# Reshaping a helical minibinder against a UPF0178 protein

Our starting design was an 88-residue minibinder that laid two helices across a mostly helical face of its target, the UPF0178 protein SAMN05660462_01677 from Eubacteriales. Every structure and binding effect you will meet here came from prediction, not from measurement.

The target sequence: MRVLVDADACPVKEIIVEVCKDYNVEVIMFADTSHLINLECTVITLDKGCDSVDIAIANSCNKNDIVVTQDYGVASMVLGAGCYAINQNGLIYNKENIDRLMFERFLSQKSRRAGLKGSKHRKRTKENNNAFKSSFIKLLNIAKEQ

The starting binder: QEEREELIEELIEEMQEFIREYRKLVRKYIRVLRRRGESEEERREFREFARRRFRRMFEFFIEYIRELLGGDDDFVEEVFEIFEELMQ

Backbone model:
Amino acid sequence: MRVLVDADACPVKEIIVEVCKDYNVEVIMFADTSHLINLECTVITLDKGCDSVDIAIANSCNKNDIVVTQDYGVASMVLGAGCYAINQNGLIYNKENIDRLMFERFLSQKSRRAGLKGSKHRKRTKENNNAFKSSFIKLLNIAKEQ
Amino acid sequence: QEEREELIEELIEEMQEFIREYRKLVRKYIRVLRRRGESEEERREFREFARRRFRRMFEFFIEYIRELLGGDDDFVEEVFEIFEELMQ
């Protein structure tokens, strides 16, 4: 089992690599930009004329892999492929919550288009990182038992 | 009353856009499954999985509309008929 990361907007890349090193689990980061990732992991950089990051992850993932993404569509697809999925805040996606989360995203986008002040971007805190790390470790243990 | 009808029309347009974007994503993934050599059975299973995700989204949306309309069954039924068409 491996960990596949949608890396372009992922604020927990260092946590992922550090934890996976301790667990002896391979990490593959997917990026569609020229951004430099200076971490000890496999990095796959996608050209503009190639598949998007979401398609590349779906094309590469295997059953029981863990996918780190904040995109609900990607999460939904990889759940359908038998993967585990988690976002940068430690929310574990599953078949019981994914539909509600996608609907809440739809409502949030509607509010922003109507010009209403809805949810704001919140700055990342130390508690967010700790919540991710805790949930990610739990997910690694679950996936290794499969 | 006119404000309610405008809201419903706007919500229908938003849902139609969401359906189109989600269907694009599903079609992309089906192409991935074909490239990976997955069987027609496996692609059919994923289509059913995706349809189920969309049906659950639709159920949430109907409940949201019902709350907005204060339980006005006539308007809810009208919206439901439009969304049934959008589901296929």

The binder's first helix ran from the target's Lys110 and Phe106, past Met77, to Ile55 and Asn59. Its second came back across the target's Gly80, Asp99 and Phe103. A script chose the mutations, all in the binder, and each mutant was compared with its parent sequence, the best design up to that point.

## 1. Glu14, Ala50 and Arg52

We began with glutamate 14 to aspartate, alanine 50 to methionine and arginine 52 to glutamate. Glu14 had touched the target's Phe106 and Lys110 and formed a salt bridge with Arg113; the other two had no steady contact.

With these mutations in place, predicted binding was stronger than for the parent sequence, and all three were carried forward. The binder shifted, Asp14 kept only Lys110, and Glu52 made no steady contact. Met50 reached the target's Met77, plausibly adding hydrophobic packing, though its share of the gain cannot be separated.

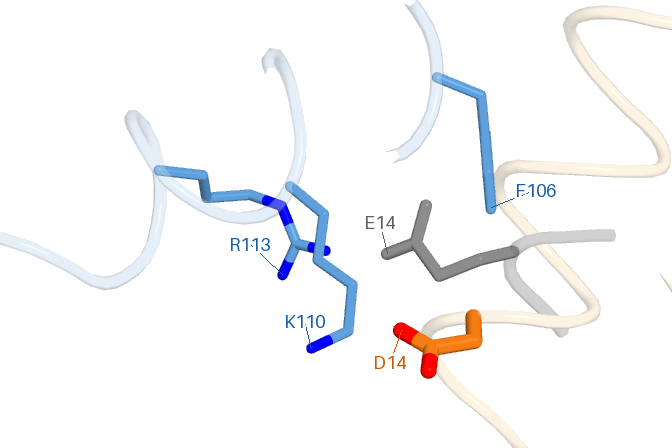
Glutamate 14 to aspartate beside the target's Phe106, Lys110 and Arg113, with the old side chain gray, the new one orange and target residues blue. Each close-up shows one of several predicted models, with close polar atoms joined by dashes; the text follows the consensus of the predictions, so the two can differ.

## 2. Glu10, Leu25 and Phe60

Next came glutamate 10 to tyrosine, leucine 25 to asparagine and phenylalanine 60 to lysine. Glu10 had paired with the target's Lys110, Leu25 had rested on Gly73, and Phe60 had lain against Asp99, Arg100 and Phe103.

After these mutations, the binder showed a large loss in predicted affinity and could not be placed reliably. Removing a salt bridge while making two hydrophobic contacts polar probably cost too much.

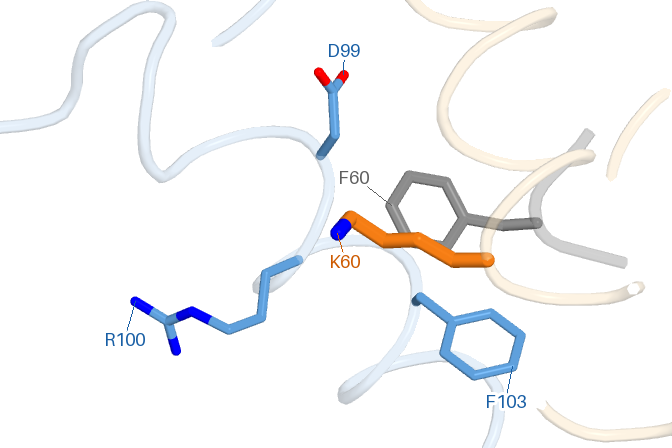
Phenylalanine 60 to lysine, with the target's Asp99, Arg100 and Phe103.

## 3. Leu25 and Tyr29

Here we examined leucine 25 to isoleucine and tyrosine 29 to serine. Leu25 had sat on the target's Gly73, while Tyr29 only grazed Met77.

Predicted binding was diminished. Both new residues kept the old contacts, so these explain little. Elsewhere, the binder's Lys28 lost a salt bridge to the target's Asp71.

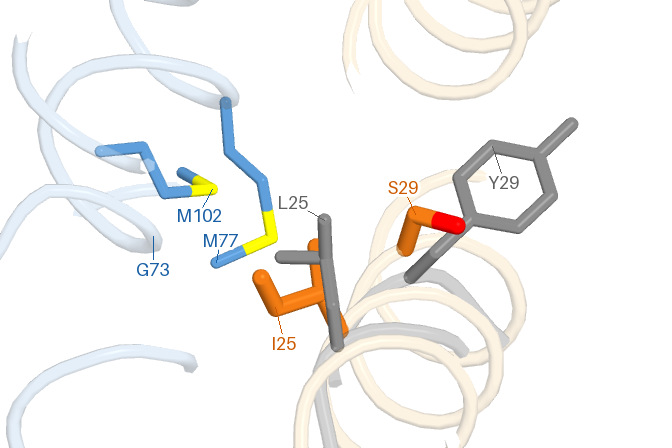
Leucine 25 to isoleucine and tyrosine 29 to serine, with the target's Gly73, Met77 and Met102.

## 4. Glu17, Phe49 and Phe61

This mutant combined glutamate 17 to tryptophan, phenylalanine 49 to glutamate and phenylalanine 61 to asparagine. On the target, Glu17 had met Phe106 and Arg113, Phe49 had covered Leu79, Gly80 and Lys95, and Phe61 had touched Phe103 and Phe106.

With these in place, computed binding was far weaker, and no dependable arrangement emerged. Polar side chains were presumably poor substitutes for two rings covering largely nonpolar surface.

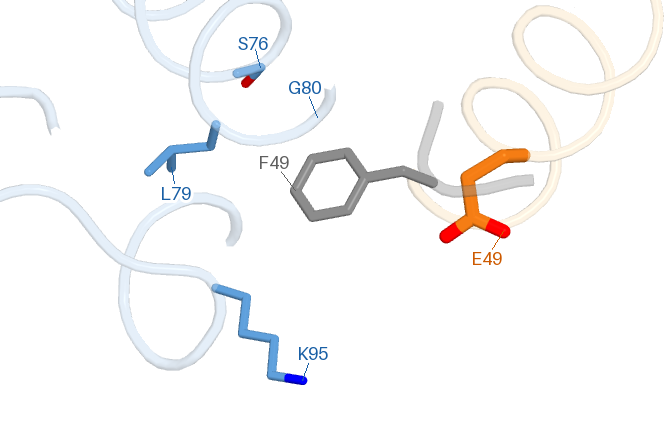
Phenylalanine 49 to glutamate, overlaid on the parent's pose, with the target's Ser76, Leu79, Gly80 and Lys95.

## 5. Arg36, Phe61 and Tyr64

Now take arginine 36 to histidine, phenylalanine 61 to methionine and tyrosine 64 to methionine. Arg36 had no steady partner in the parent. Phe61 had spanned the target's Phe103 and Phe106, and Tyr64 its Phe103 and Leu107.

The binder showed a loss in predicted affinity. His36 merely brushed the target around Asn59, and each methionine held only Phe103. Flexible chains seemed to cover this patch less fully than broad rings.

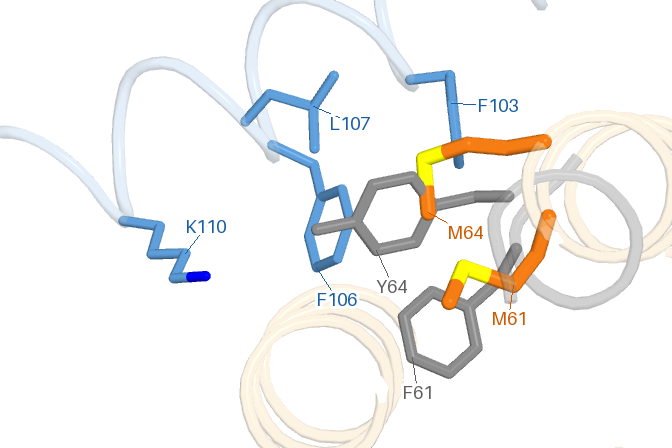
Tyrosine 64 and phenylalanine 61 to methionine, with the target's Phe103, Phe106, Leu107 and Lys110.

## 6. Glu21 and Phe60

We then examined glutamate 21 to isoleucine and phenylalanine 60 to isoleucine. Glu21 had skimmed the target's Phe106 and Gln109, and Phe60 had contacted Asp99, Arg100 and Phe103.

Modelled binding was reduced. Ile21 only skimmed Phe106, and Ile60 retained the ring's partners. A smaller, branched side chain may have fitted them less closely, but the contacts did not settle it.

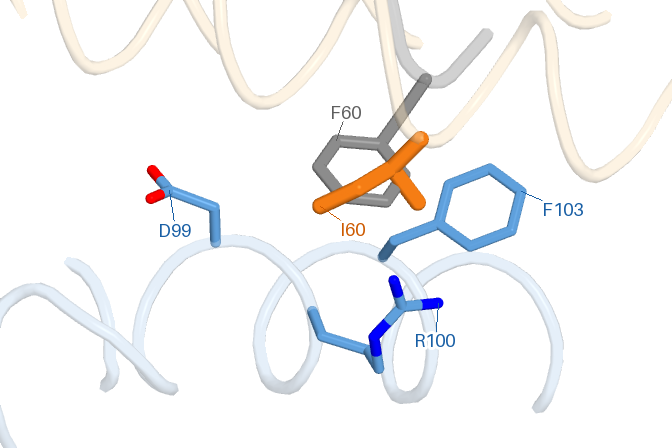
Phenylalanine 60 to isoleucine, with the target's Asp99, Arg100 and Phe103.

## 7. Phe46 and Arg56

The next pair was phenylalanine 46 to valine and arginine 56 to glutamate. Phe46 had lain over the target's Met77 and Gly80, and Arg56 had formed a salt bridge with Asp99.

With both in place, predicted binding was much weaker, and the binder's position was uncertain. Valine probably lacked the reach, while glutamate would have put like charges face to face.

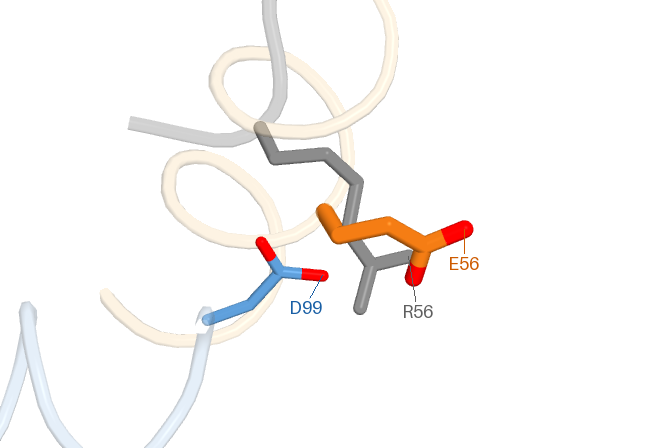
Arginine 56 to glutamate, with the target's Asp99.

## 8. Val32, Arg34 and Phe49

Then came valine 32 to tyrosine, arginine 34 to tyrosine and phenylalanine 49 to isoleucine. Val32 had nestled against the target's Ala58 and Met77, Arg34 had no steady contact, and Phe49 had covered Leu79, Gly80 and Lys95.

Afterwards, predicted affinity fell steeply, with no trustworthy model of the complex. Tyr32 may have been too bulky, or Ile49 too small.

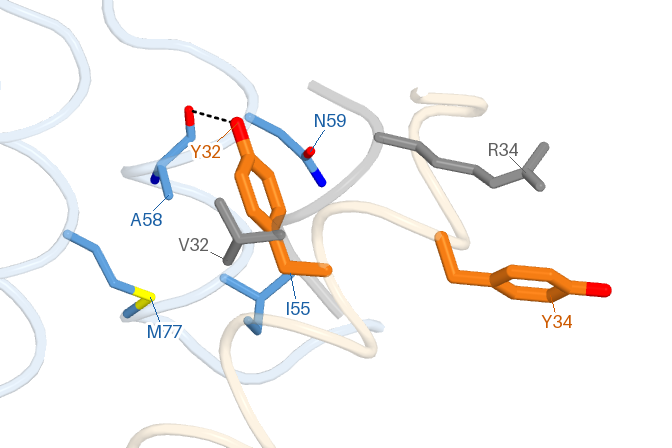
Valine 32 and arginine 34 to tyrosine, with the target's Ile55, Ala58, Asn59 and Met77.

## 9. Glu13, Asp14 and Arg53

Here we examined glutamate 13 to alanine, aspartate 14 back to glutamate and arginine 53 to glutamine. Glu13 had no steady partner, Asp14 had touched the target's Lys110, and Arg53 had met Ser76 and paired with Asp99.

Predicted binding was diminished. The binder shifted, Ala13 stayed clear, and Glu14 regained Phe106 and Arg113. Neutral Gln53 touched the target's Ile98 instead, and losing the Asp99 salt bridge was a likely cost.

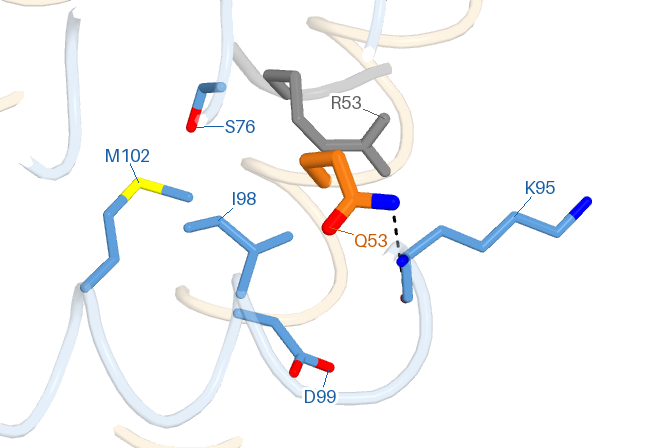
Arginine 53 to glutamine, with the target's Ser76, Lys95, Ile98, Asp99 and Met102.

## 10. Phe46, Phe60 and Phe61

Three rings changed together: phenylalanine 46 to glutamate, phenylalanine 60 to tyrosine and phenylalanine 61 to valine. On the target, Phe46 had covered Met77 and Gly80, Phe60 had met Asp99, Arg100 and Phe103, and Phe61 had spanned Phe103 and Phe106.

With these in place, computed binding was far weaker. In a shifted pose, Glu46 scarcely reached Gly80 and Val61 kept only Phe103. Tyr60 held Arg100 and hydrogen-bonded to the backbone of the target's Glu96, apparently too little to repay the lost packing.

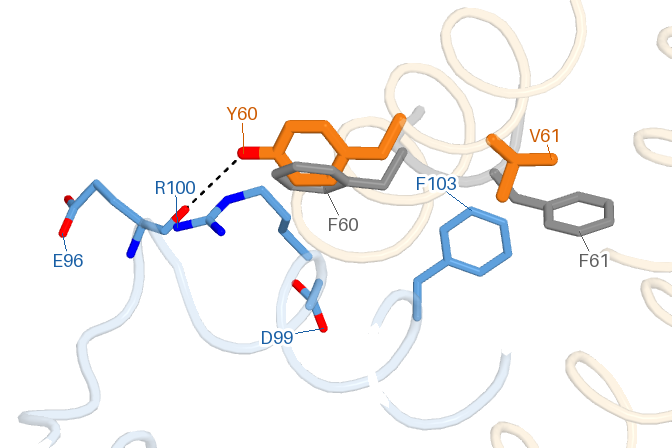
Phenylalanine 60 to tyrosine and phenylalanine 61 to valine, with the parent overlaid on the mutant's pose, beside the target's Glu96, Asp99, Arg100 and Phe103.

## 11. Arg36 and Arg53

Next were arginine 36 to glutamate and arginine 53 to tyrosine. Only Arg53 had steady partners, the target's Ser76 and Asp99.

The binder showed a large loss in predicted affinity and found no convincing position. Tyrosine, like glutamine earlier, offered no positive charge for Asp99, which may have contributed.

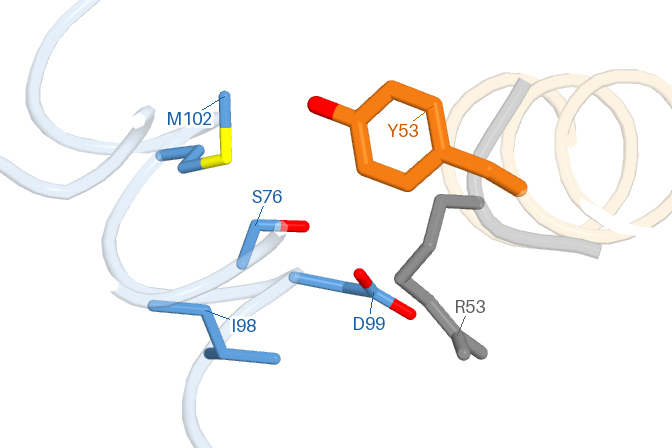
Arginine 53 to tyrosine, with the target's Ser76, Ile98, Asp99 and Met102.

## 12. Phe46, Phe60 and Phe61

Here we examined phenylalanine 46 to histidine, phenylalanine 60 to tyrosine and phenylalanine 61 to leucine. These rings had covered the target's Met77 and Gly80, its Asp99, Arg100 and Phe103, and its Phe103 and Phe106, respectively.

Modelled binding was reduced. His46 hydrogen-bonded to the Gly80 backbone but left Met77, Tyr60 kept the old partners, and Leu61 lost Phe106. These closer substitutes cost less than those in mutant 10, perhaps because they preserved more bulk.

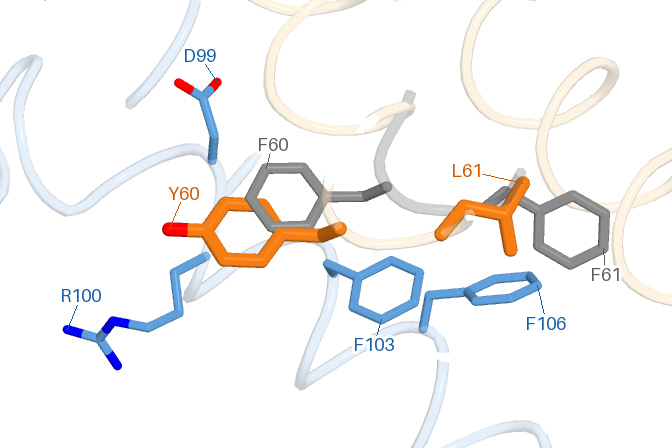
Phenylalanine 60 to tyrosine and phenylalanine 61 to leucine, with the target's Asp99, Arg100, Phe103 and Phe106.

## 13. Arg35, Phe46 and Arg56

This mutant carried arginine 35 to phenylalanine, phenylalanine 46 to isoleucine and arginine 56 to histidine. Arg35 had touched the target's Ala81 and hydrogen-bonded to its backbone at Ala58 and Cys61. Phe46 had covered Met77 and Gly80, and Arg56 had paired with Asp99.

With these in place, predicted binding was much weaker. Phe35 just grazed the target's Asn59, Ile46 had no steady contact, and His56 traded the salt bridge for a hydrogen bond. Each could have contributed.

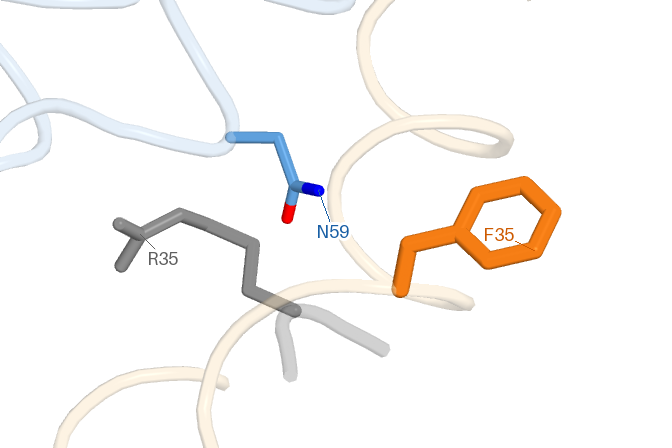
Arginine 35 to phenylalanine, with the parent overlaid on the mutant's pose, beside the target's Asn59.

## 14. Val32 and Phe60

Now consider valine 32 to isoleucine and phenylalanine 60 to isoleucine. Val32 had touched the target's Ala58 and Met77, and Phe60 its Asp99, Arg100 and Phe103.

The binder showed a loss in predicted affinity. Its pose shifted, and Ile32 moved to the target's Ile55 and Asn59. Ile60 again kept its partners in a losing mutant, hinting that shape mattered there.

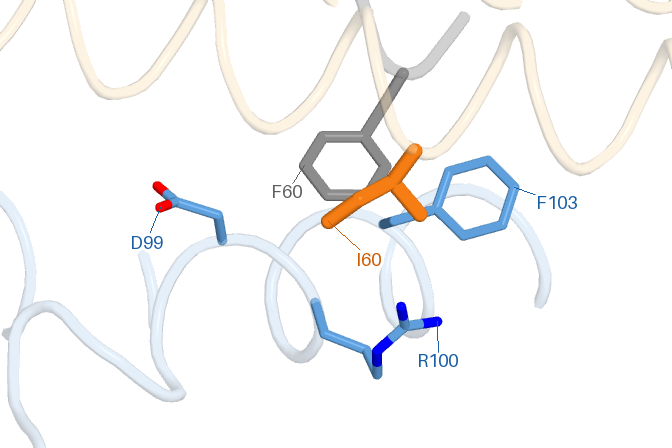
Phenylalanine 60 to isoleucine, with the target's Asp99, Arg100 and Phe103.

## 15. Lys28 and Phe46

Here we examined lysine 28 to isoleucine and phenylalanine 46 to valine. Lys28 had formed salt bridges with the target's Asp54 and Asp71 while leaning on Ile55 and Met77. Phe46 had covered Met77 and Gly80.

Predicted binding was sharply diminished. The binder shifted, Ile28 kept only Ile55, and Val46 hardly reached Gly80. Charge pairing and cover over Met77 were both lost, and both probably counted.

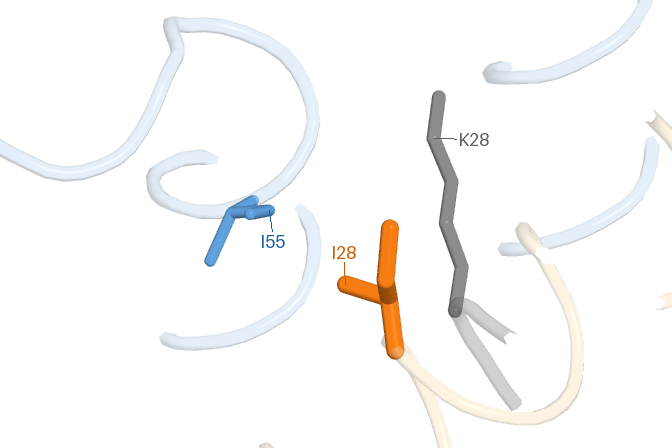
Lysine 28 to isoleucine, with the parent overlaid on the mutant's pose, beside the target's Ile55.

## 16. Arg53 and Tyr64

We next had arginine 53 to tyrosine and tyrosine 64 to methionine. Arg53 had engaged the target's Ser76 and Asp99, and Tyr64 its Phe103 and Leu107.

With both in place, computed binding was far weaker, and the complex could not be modelled with confidence. Mutant 5 had kept a pose despite Met64, whereas both Tyr53 mutants lacked one, so suspicion fell on losing the arginine.

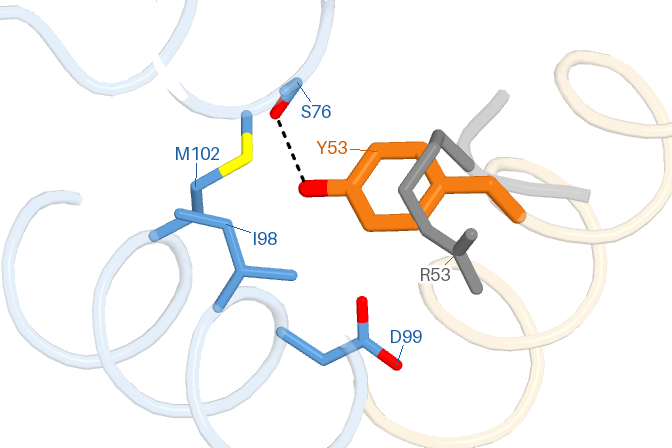
Arginine 53 to tyrosine, with the target's Ser76, Ile98, Asp99 and Met102.

## 17. Glu21 and Tyr29

Then came glutamate 21 to isoleucine and tyrosine 29 to serine. Glu21 had skimmed the target's Phe106 and Gln109, and Tyr29 had grazed Met77.

The binder showed a gain in predicted affinity, and both mutations were carried forward. Ile21 now sat against Phe106, a plausible benefit of a nonpolar side chain beside an aromatic ring, while Ser29 only grazed Met77. Neither was isolated. Each had appeared in a losing mutant, which suggested that their companions there, Ile60 and Ile25, had been costly.

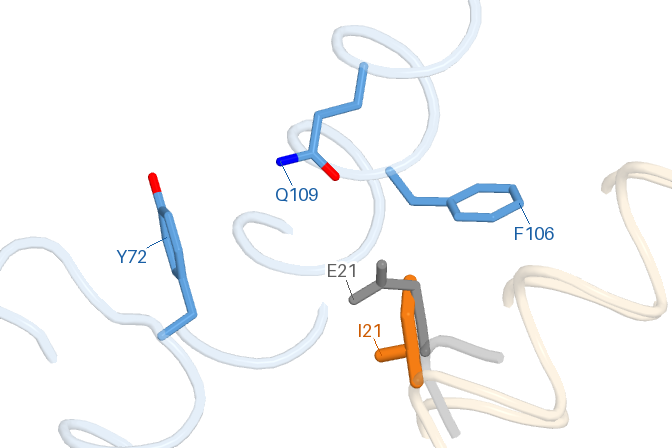
Glutamate 21 to isoleucine, with the target's Tyr72, Phe106 and Gln109.

## 18. Leu25 and Ile30

Here we examined leucine 25 to isoleucine and isoleucine 30 to leucine. In the new parent sequence, Leu25 had touched the target's Gly73 and Met77, while Ile30 had no steady contact.

Modelled binding was greatly diminished. Ile25 lost Met77 and scarcely met Gly73, and Leu30 stayed off the target. Isoleucine branches closer to the backbone than leucine, which may have spoiled the fit at position 25.

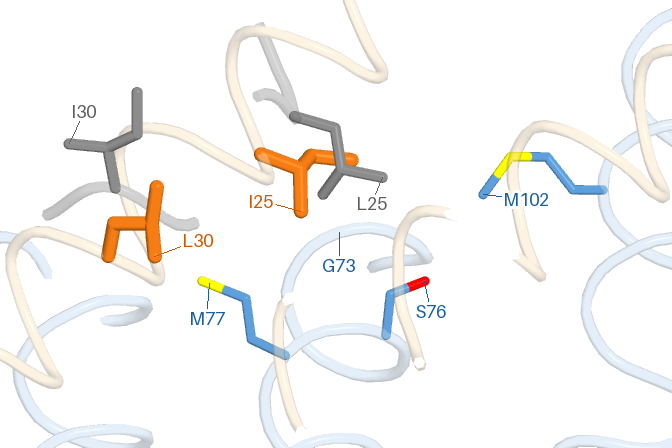
Leucine 25 to isoleucine and isoleucine 30 to leucine, with the target's Gly73, Ser76, Met77 and Met102.

## 19. Phe18, Leu25 and Arg56

This mutant combined phenylalanine 18 to leucine, leucine 25 to isoleucine and arginine 56 to glutamate. Phe18 had rested on the target's Phe106, Leu25 on Gly73 and Met77, and Arg56 had paired with Asp99.

With these in place, predicted binding was far weaker than for the parent sequence. Leu18 touched the target's Phe103 and Phe106, but Ile25 again lost Met77. Glu56 lay against Asp99, probably replacing attraction with repulsion.

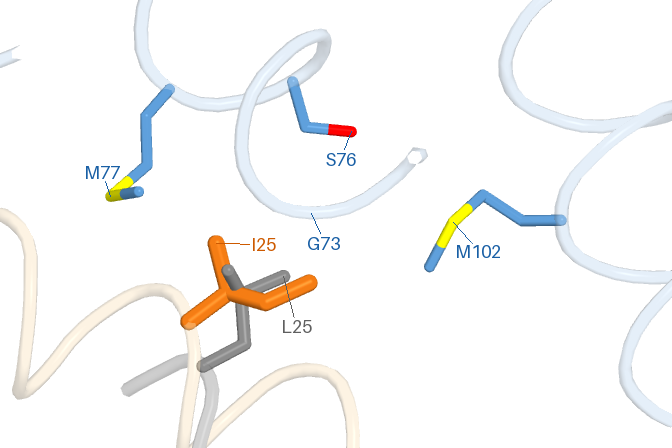
Leucine 25 to isoleucine, with the target's Gly73, Ser76, Met77 and Met102.

## What the target wants from a binder

The best design was mutant 17, which differed from the start by Asp14, Ile21, Ser29, Met50 and Glu52. It was predicted to bind far better than the starting design, through a confidently modelled interface.

Its sequence: QEEREELIEELIEDMQEFIRIYRKLVRKSIRVLRRRGESEEERREFREFMRERFRRMFEFFIEYIRELLGGDDDFVEEVFEIFEELMQ

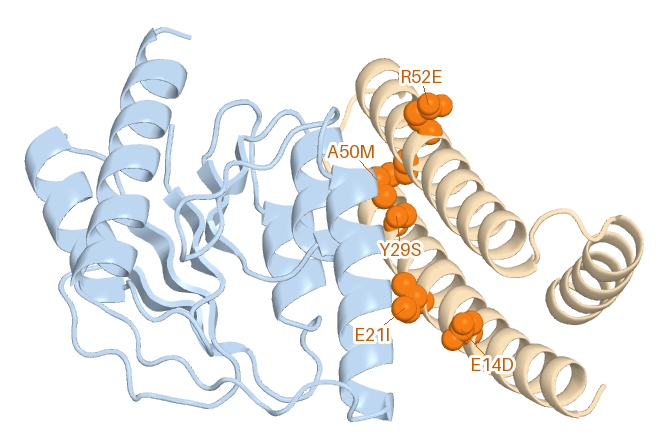
The whole final complex, with the target pale blue, the binder pale orange and side chains that differ from the start as orange spheres.

Since mutations always came in groups, the lessons for single positions are inferences. The predictions favored broad hydrophobic cover of two regions. Around the target's Gly73, Met77, Leu79 and Gly80, that meant the binder's Leu25, Phe46, Phe49 and Met50, with a small Val32 nearby against the target's Ala58. Around the target's Phe103, Phe106 and Leu107, it meant the binder's Phe18, Ile21, Phe60, Phe61 and Tyr64.

They also favored complementary charges beside those patches: the binder's Arg53 and Arg56 for the target's Asp99, its Lys28 for the target's Asp54, and its Glu10 and Asp14 for the target's Lys110.

The changes to avoid, on these predictions, were shrinking the second helix's rings or making them polar, removing or reversing the charges facing the target's Asp99, and replacing the binder's Leu25, even with isoleucine. The gains came in mutants that left all of those intact and added nonpolar contact where the binder had previously made little or none.